A binder for this Hpt domain-containing protein has to satisfy two kinds of chemistry on one helical surface. Leucine, isoleucine and phenylalanine offer nonpolar area to bury, while nearby charged and polar side chains need partners to replace the water they lose.

The target sequence is: MSQILDYDNLNMLKDVIGDDLKAILKSFNEITPQLIGQLAQAINQQNAPEVRHHAHTLKGSAANVGAIELPALCYELENMGQAGELKGAEAIFSQIQTSYANLASAVNDYINTEL

The starting binder is an antibody Fv: VH: EVQLVQSGAEVKKPGASVKVSCKASGYTFTSYDLYWVRQAPGQGLEWIGEINFLLNFINFNEKFKSRATLTVDTSTSTAYLELSSLRSEDTAVYYCARDDWDPYWGQGTLVTVSS VL: DIQMTQSPSSLSASVGDRVTITCKASQNIRYDLAWFQQKPGKAPKGLIRSATGLASGVPSRFSGSGSGTDFTLTISSLQPEDFATYYCQQHQLFSITFGQGTKVEIK

Predicted complex (target, then binder):
Amino acid sequence: MSQILDYDNLNMLKDVIGDDLKAILKSFNEITPQLIGQLAQAINQQNAPEVRHHAHTLKGSAANVGAIELPALCYELENMGQAGELKGAEAIFSQIQTSYANLASAVNDYINTEL
Amino acid sequence: EVQLVQSGAEVKKPGASVKVSCKASGYTFTSYDLYWVRQAPGQGLEWIGEINFLLNFINFNEKFKSRATLTVDTSTSTAYLELSSLRSEDTAVYYCARDDWDPYWGQGTLVTVSS
Amino acid sequence: DIQMTQSPSSLSASVGDRVTITCKASQNIRYDLAWFQQKPGKAPKGLIRSATGLASGVPSRFSGSGSGTDFTLTISSLQPEDFATYYCQQHQLFSITFGQGTKVEIK
């Protein structure tokens, strides 16, 4: 299984920005369900430009907090949206939902133990 | 259509401050991160800082952190870069850019600092 | 901070040539690498995102490859409008850096 969270990256960020990291990680877990919902809606509507846009946003946000698996899955959907070919998007989206559930737990654990 | 329109050229003396504006149109302003880059004559691109709307933070290149301020006015969809304590090496074209799959750049603002 | 080193700093080529520009990151940046084209007096224009993804409206003669630390921009058959300076860019949280640029000239 791919690593969920890059702890070396997070530890470096903690050393650089201190207490601000806690707020950023909390914001990530607060907004990401909405981003996932927007991505789901775009897939359901077969709206490839919106799939590309929302997948890109989620990819960037997840990469910013040190996620590894979730940005890679978002990249796949982003490419599908760019190409206008959404066949298989629901399977990738299901993996995104599972990846975020694991990521959200890891982020909360990091907040509670290291920050 | 997406546009980023920057304020006009500025001529400043060393020690002064300059404030460059970047007015966005054609999209939801707070849905995309926005960053500032400069280019001195005959030189490459140098990142100054970024407004991350999604995670709600402002980030600076360490070189500029003590002298640069990034602000926004969401009612007018306008971002501002202010650079203080200007020196001749701050002479450059300053760009704002929207981060996305299809990145959009402002037209650039020439700031000339001469004694 | 993540250093981005482009090679070469300049090159001369003829219309129709295959052109290859490389960009090396000082640490693993996965696929978080973009390529930009800039013509004199103009703002940069996005070509490639995420190492390999072509931006809208970019001709298919442009391609990107690589991951981790070593990346390549290829122009398969150079056209007159491709004479420009090319930059790579990485974007990590709290770290955005550009390569120094590669100027592609006629000859």

Nothing here has been made or assayed; structures and outcomes alike are computed. Numbering is sequential along each chain. Binder residues are marked heavy or light, and unmarked residues are the target's. Each variant is built on, and compared with, the incumbent, the best design so far.

Entry for light R49->I with light S50->A. Predicted verdict: an impaired binder. In the incumbent, light S50 hydrogen-bonds to K59 and Y75 and rests against the Y75 ring, while light R49, in the framework, grazes H56. The variant cannot be placed reliably, so lost polarity is only a possible cause.

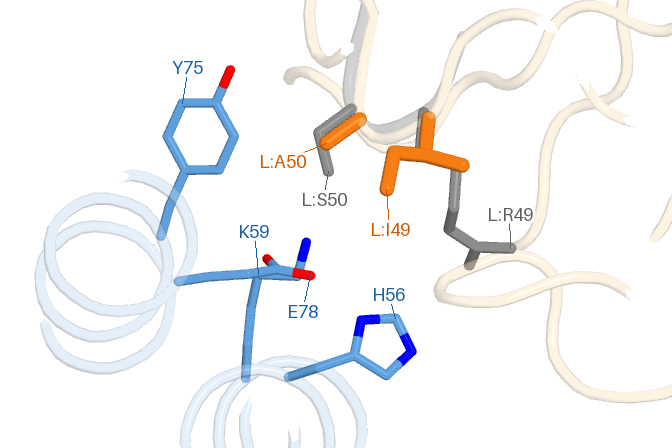
Light R49->I and S50->A on the earlier pose near H56, K59, Y75 and E78, with old side chains gray, new ones orange and target residues blue. Here and below, any dashes link polar atoms that lie close in one sampled model; only those that persist from model to model count as bonds in the text.

Mutant: light F94->N; predicted classification: affinity-neutral. The CDR-L3 phenylalanine covers L13, I17 and I24, whereas asparagine reaches only L13. A new hydrogen bond from the light L54 backbone to Q82 may compensate. The incumbent stays.

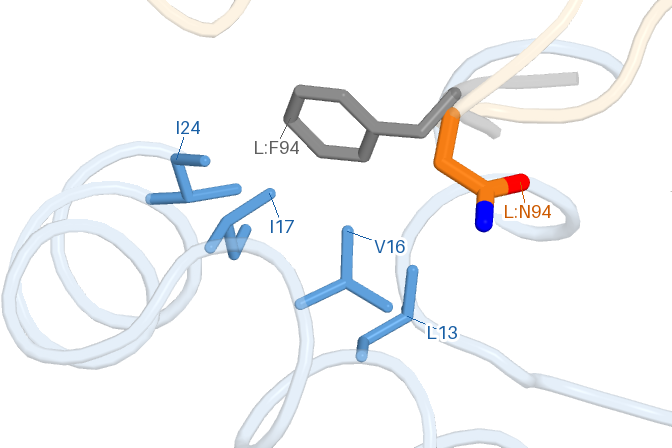
Light F94->N beside L13, I17 and I24.

Here the binder carries heavy Y32->Q and heavy L55->T, and is predicted to underperform the incumbent badly. The tyrosine lies against H53 and hydrogen-bonds to it, and the leucine meets F28. Both replacements offer less nonpolar surface, but with no dependable pose, the cause stays open.

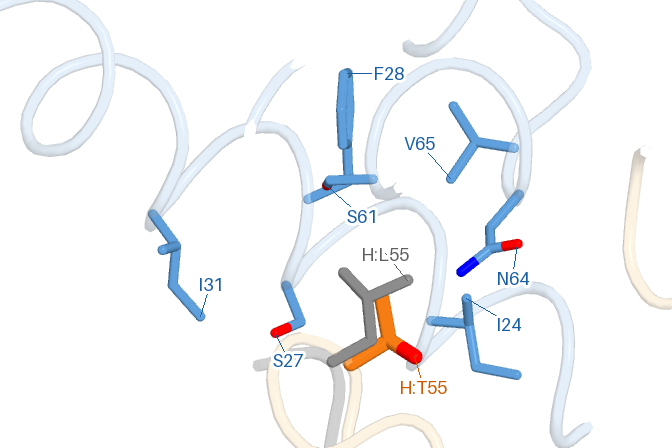
Heavy L55->T near I24, F28 and S61.

Through heavy S31->D and heavy W101->T, predicted affinity rises, and both are carried forward. In CDR-H3, tryptophan spans R52, E78 and Q82, hydrogen-bonding to the last; threonine sits against R52 and H56. Heavy position 31 makes no lasting contact either way. The smaller residue may fit this polar patch better, though neither mutation is isolated.

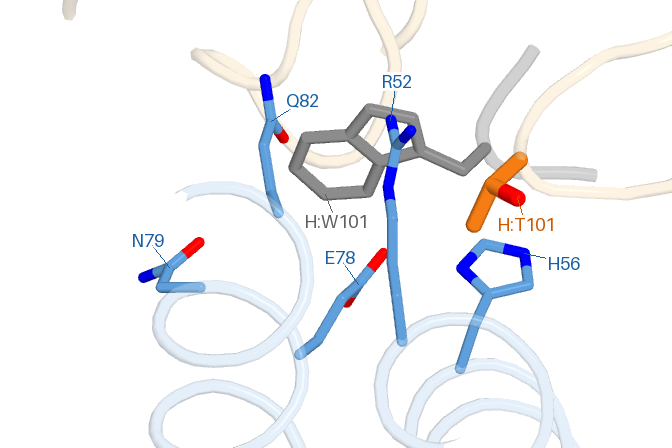
Heavy W101->T among R52, H56, E78 and Q82.

For light R30->Y, the computed verdict is beneficial, making this the incumbent. The CDR-L1 tyrosine keeps arginine's contact with I68 and adds a hydrogen bond to D6, while light Q27 gains one to N9. A ring tipped with a hydroxyl plausibly suits a nonpolar spot beside an acid.

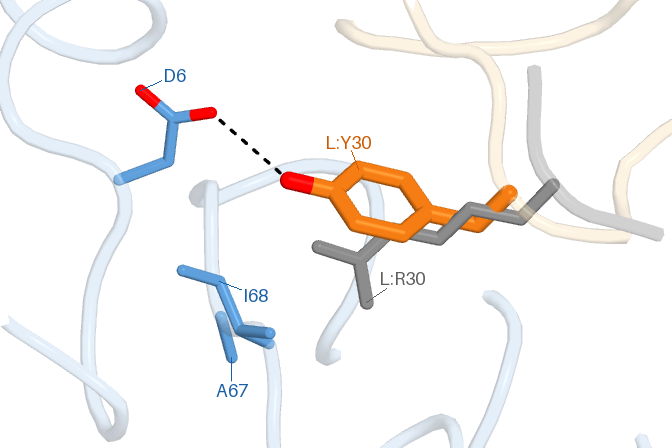
Light R30->Y beside D6 and I68.

With light G53->S and light Q92->M, modelled binding strength grows, and both are kept. Glycine only brushes Q82, whereas the CDR-L2 serine hydrogen-bonds to Y75. Methionine, like glutamine, skims N9 and N64, and also approaches A63. Elsewhere, light S50 loses hydrogen bonds to K59, Y75 and E78, but heavy D99 gains one to H56, heavy T101 gains one to R52, and heavy D100 forms a salt bridge with R52. The benefit may lie in this wider rearrangement.

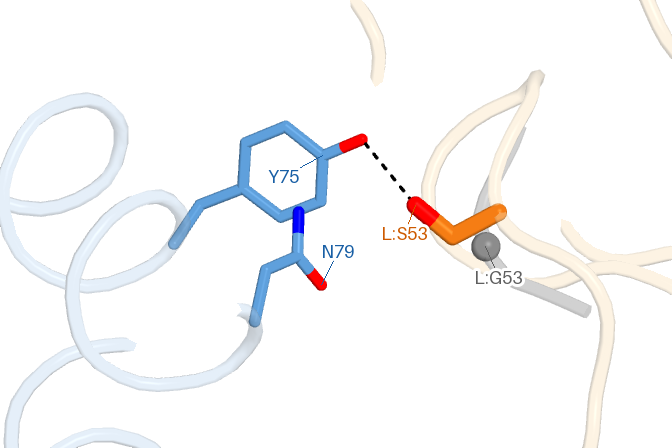
Light G53->S near Y75 and N79, with the earlier binder laid onto the variant's pose.

Entry for heavy T101->V. Predicted verdict: an impaired binder. Valine is nearly threonine's shape and touches R52 and H56, but cannot make its side-chain hydrogen bonds. The bonds to R52 and E78 disappear, as does the one from heavy D102 to Q82, suggesting that the hydroxyl matters.

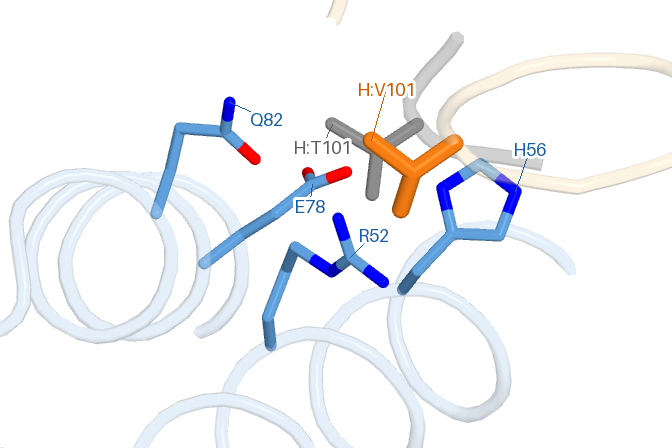
Heavy T101->V among R52, H56 and E78.

Mutant: heavy D99->Y with light Y30->F; predicted classification: strongly affinity-reducing. The new rings lie against H56 and I68 respectively, but the hydrogen bonds to H56 and D6 are gone. So are the heavy D100 salt bridge and both heavy T101 hydrogen bonds. Packing apparently cannot replace this polar network, though each mutation's share is unknown.

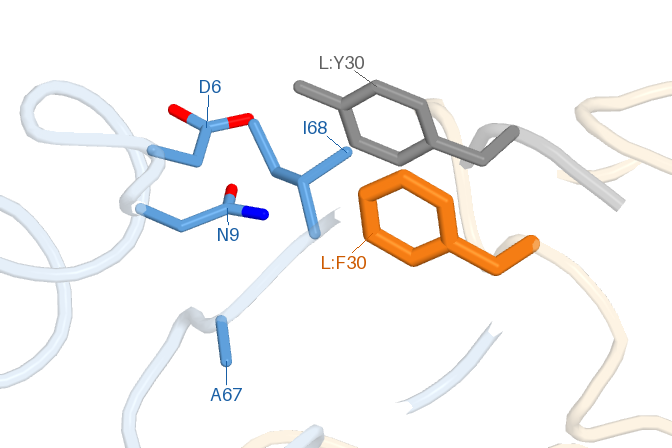
Light Y30->F near D6, N9 and I68.

Carrying light F94->H, the binder is expected to fall far short of the incumbent. Phenylalanine contacts L13, I24 and N64, its backbone hydrogen-bonding to N64; histidine keeps only L13. Heavy F57 also leaves I17 and D20, and heavy L55 leaves S27. Since asparagine is tolerated in the starting design, polarity alone is a poor explanation; the wider loosening may be the difference.

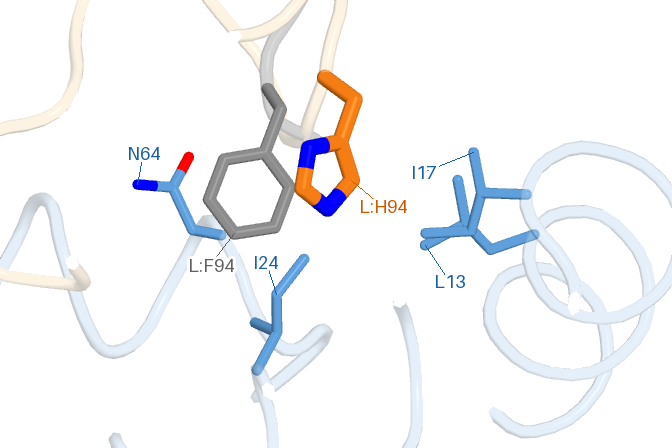
Light F94->H beside L13, I24 and N64.

Through heavy D31->T and heavy L54->I, predicted affinity holds about steady, and neither is adopted. Heavy position 31 stays at the fringe of H53 and T57. Isoleucine trades leucine's contacts with I31 and L35 for T57, while heavy L55 moves from S27 to S61, seemingly an even exchange.

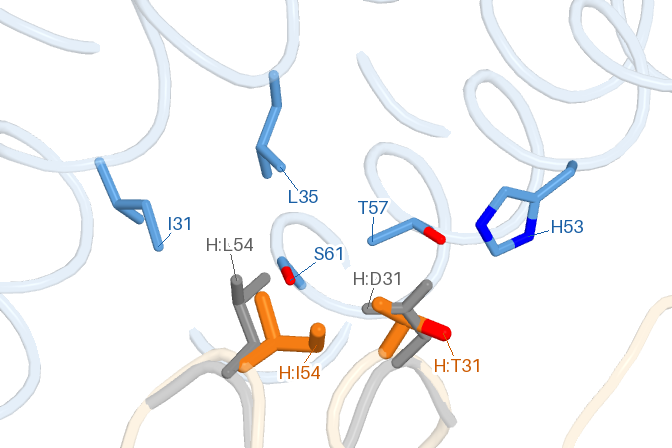
Heavy D31->T and L54->I near I31, L35, H53 and T57.

For light S53->R, the computed verdict is inconsequential, so serine stays. Arginine gives up the hydrogen bond to Y75 but stretches along Y75 and N79, and light S56 gains a bond to Q82. These changes appear to cancel.

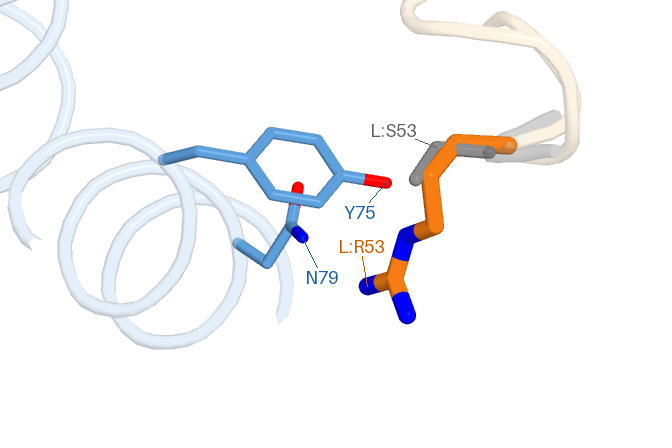
Light S53->R beside Y75 and N79.

With heavy D100->Y, modelled binding strength shrinks sharply. A bulky neutral ring replaces the carboxylate that pairs with R52. No trustworthy pose emerges, leaving both lost charge and crowding as candidate causes.

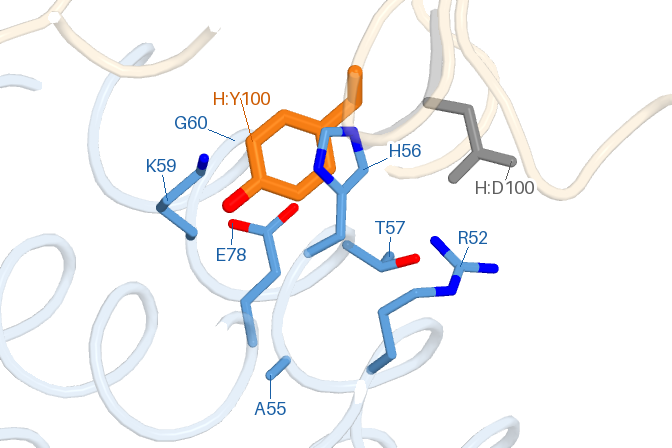
Heavy D100->Y on the earlier pose near R52, H56 and K59.

Entry for heavy D100->Q. Predicted verdict: a severely impaired binder, again with an uncertain pose. Glutamine is polar and much slimmer than tyrosine, yet equally unable to form a salt bridge with R52. Lost charge now looks the likelier explanation.

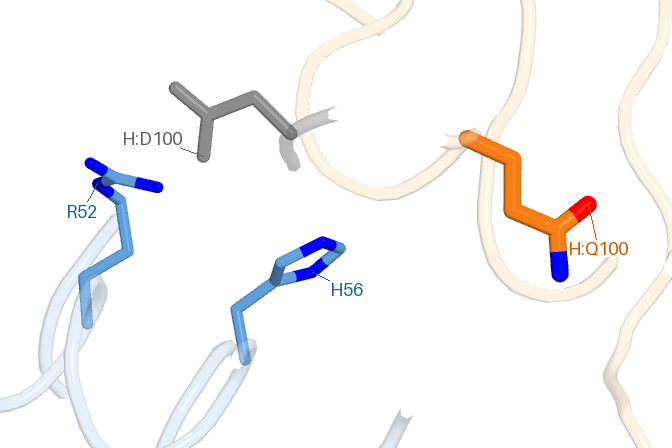
Heavy D100->Q on the earlier pose near R52 and H56.

Mutant: heavy L54->F with heavy D100->P; predicted classification: strongly affinity-reducing. The incumbent's leucine rests on I31 and L35, but the variant's contacts are unresolved. Proline removes the partner of R52 and constrains the loop, which could account for the loss whatever phenylalanine does.

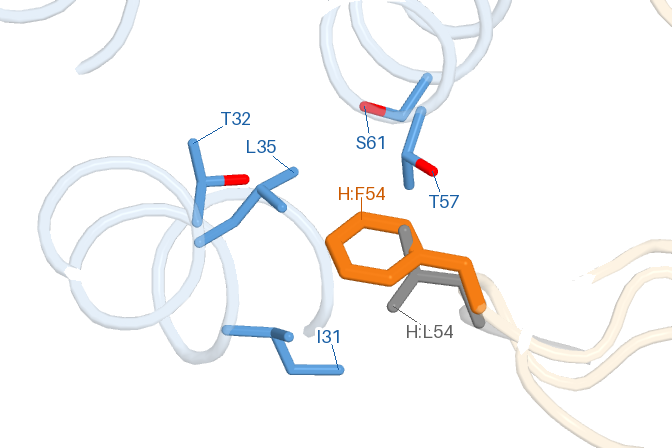
Heavy L54->F near I31, L35, T57 and S61.

Here the binder carries heavy Y32->L and is predicted to underperform the incumbent. The CDR-H1 tyrosine both presses against H53 and hydrogen-bonds to it, while leucine hardly reaches it. CDR-H3 contacts change too: heavy D102 takes over the R52 salt bridge from heavy D100, and hydrogen bonds to H56 and E78 vanish. Tyrosine may help position that loop.

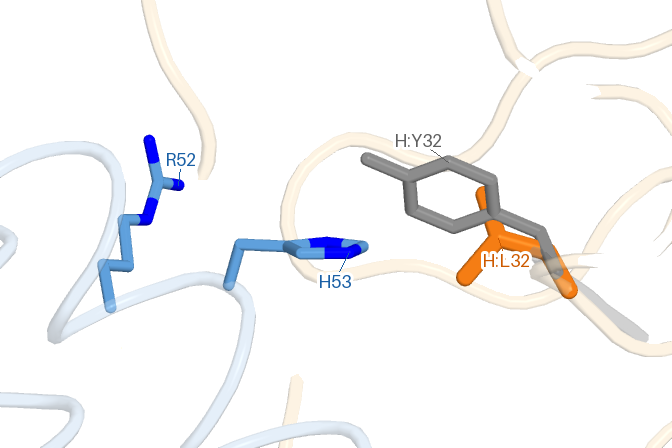
Heavy Y32->L beside R52 and H53.

Through heavy T101->F and light S53->T, predicted affinity falls. Light T53 preserves the hydrogen bond to Y75. Phenylalanine covers R52, E78 and Q82 without threonine's hydrogen bonds, and heavy D102 loses its bond to Q82. The contacts point toward the heavy mutation, without isolating it.

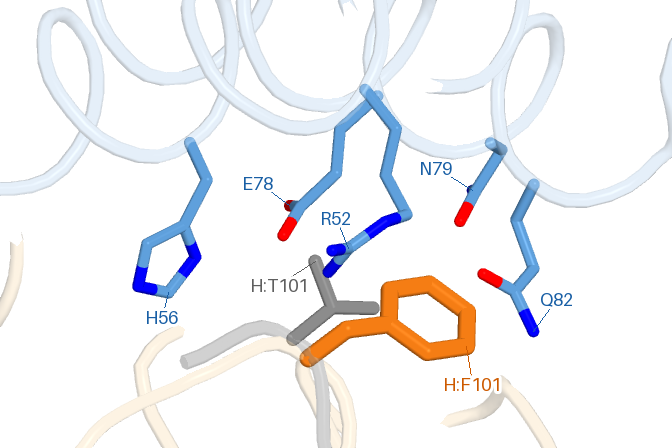
Heavy T101->F among R52, E78 and Q82.

For heavy L54->F with light Y31->F, the computed verdict is beneficial, and both enter the incumbent. In CDR-H2, heavy F54 retains I31 and L35 and extends to T57 and S61. Light F31 gives up hydrogen bonding to the backbone of P71 and A72 but nestles against both and Y75, and light S50 regains its bond to K59. Broader packing is a plausible reason, with the credit belonging to the pair.

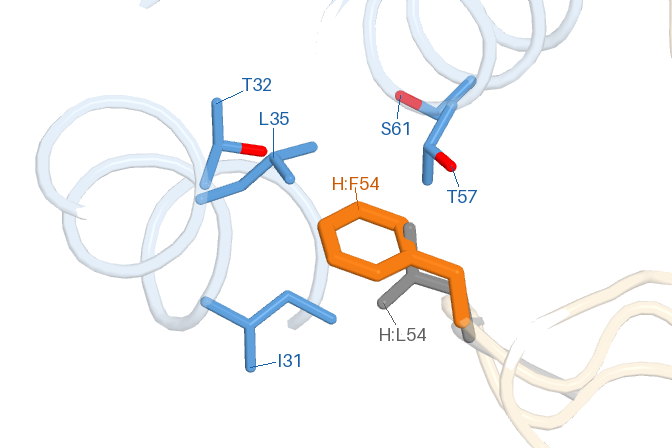
Heavy L54->F beside I31, L35, T57 and S61.

With heavy F54->L and heavy T101->Y, modelled binding strength shrinks. Leucine keeps only I31, releasing L35, T57 and S61. Tyrosine lies across R52, E78 and Q82 but reproduces neither threonine hydrogen bond, and the heavy D100 salt bridge breaks. Either mutation could contribute; a hydroxyl on so long a side chain seems misplaced.

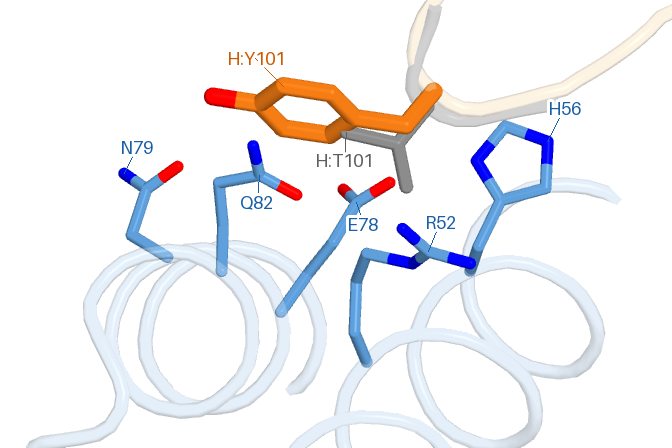
Heavy T101->Y among R52, E78 and Q82.

The best design overall carries heavy S31->D, L54->F and W101->T with light R30->Y, Y31->F, G53->S and Q92->M. It is predicted to bind far better than the start, through a confidently modelled interface.

Its sequence is: VH: EVQLVQSGAEVKKPGASVKVSCKASGYTFTDYDLYWVRQAPGQGLEWIGEINFFLNFINFNEKFKSRATLTVDTSTSTAYLELSSLRSEDTAVYYCARDDTDPYWGQGTLVTVSS VL: DIQMTQSPSSLSASVGDRVTITCKASQNIYFDLAWFQQKPGKAPKGLIRSATSLASGVPSRFSGSGSGTDFTLTISSLQPEDFATYYCQQHMLFSITFGQGTKVEIK

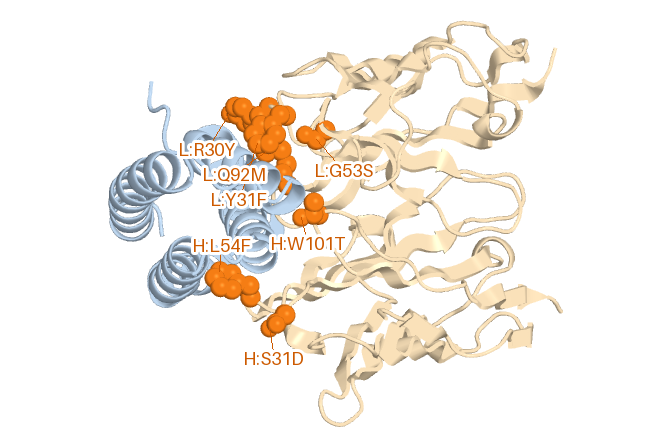
The final complex, with the target pale blue, the binder pale orange and mutated side chains as orange spheres.

The predictions favor compact polar residues in CDR-H3, facing R52, H56 and E78. The clearest cases are aspartate at heavy 100 and threonine at heavy 101, with aspartate at heavy 99 supported less directly. They also favor tyrosine where a ring can both pack and hydrogen-bond: heavy 32 at H53, and light 30 at I68 and D6.

Nonpolar contact comes from heavy F54, L55 and F57 and light F94 along the surface from L13 to L35, and from light F31 near Y75, although the gain from heavy F54 and light F31 is seen only jointly. Small hydroxyl residues in CDR-L2 engage K59 and Y75, with light 53 also accepting arginine. The predictions disfavor neutralizing heavy 100, putting nonpolar or bulky residues at heavy 101, and placing leucine at heavy 32 or histidine at light 94.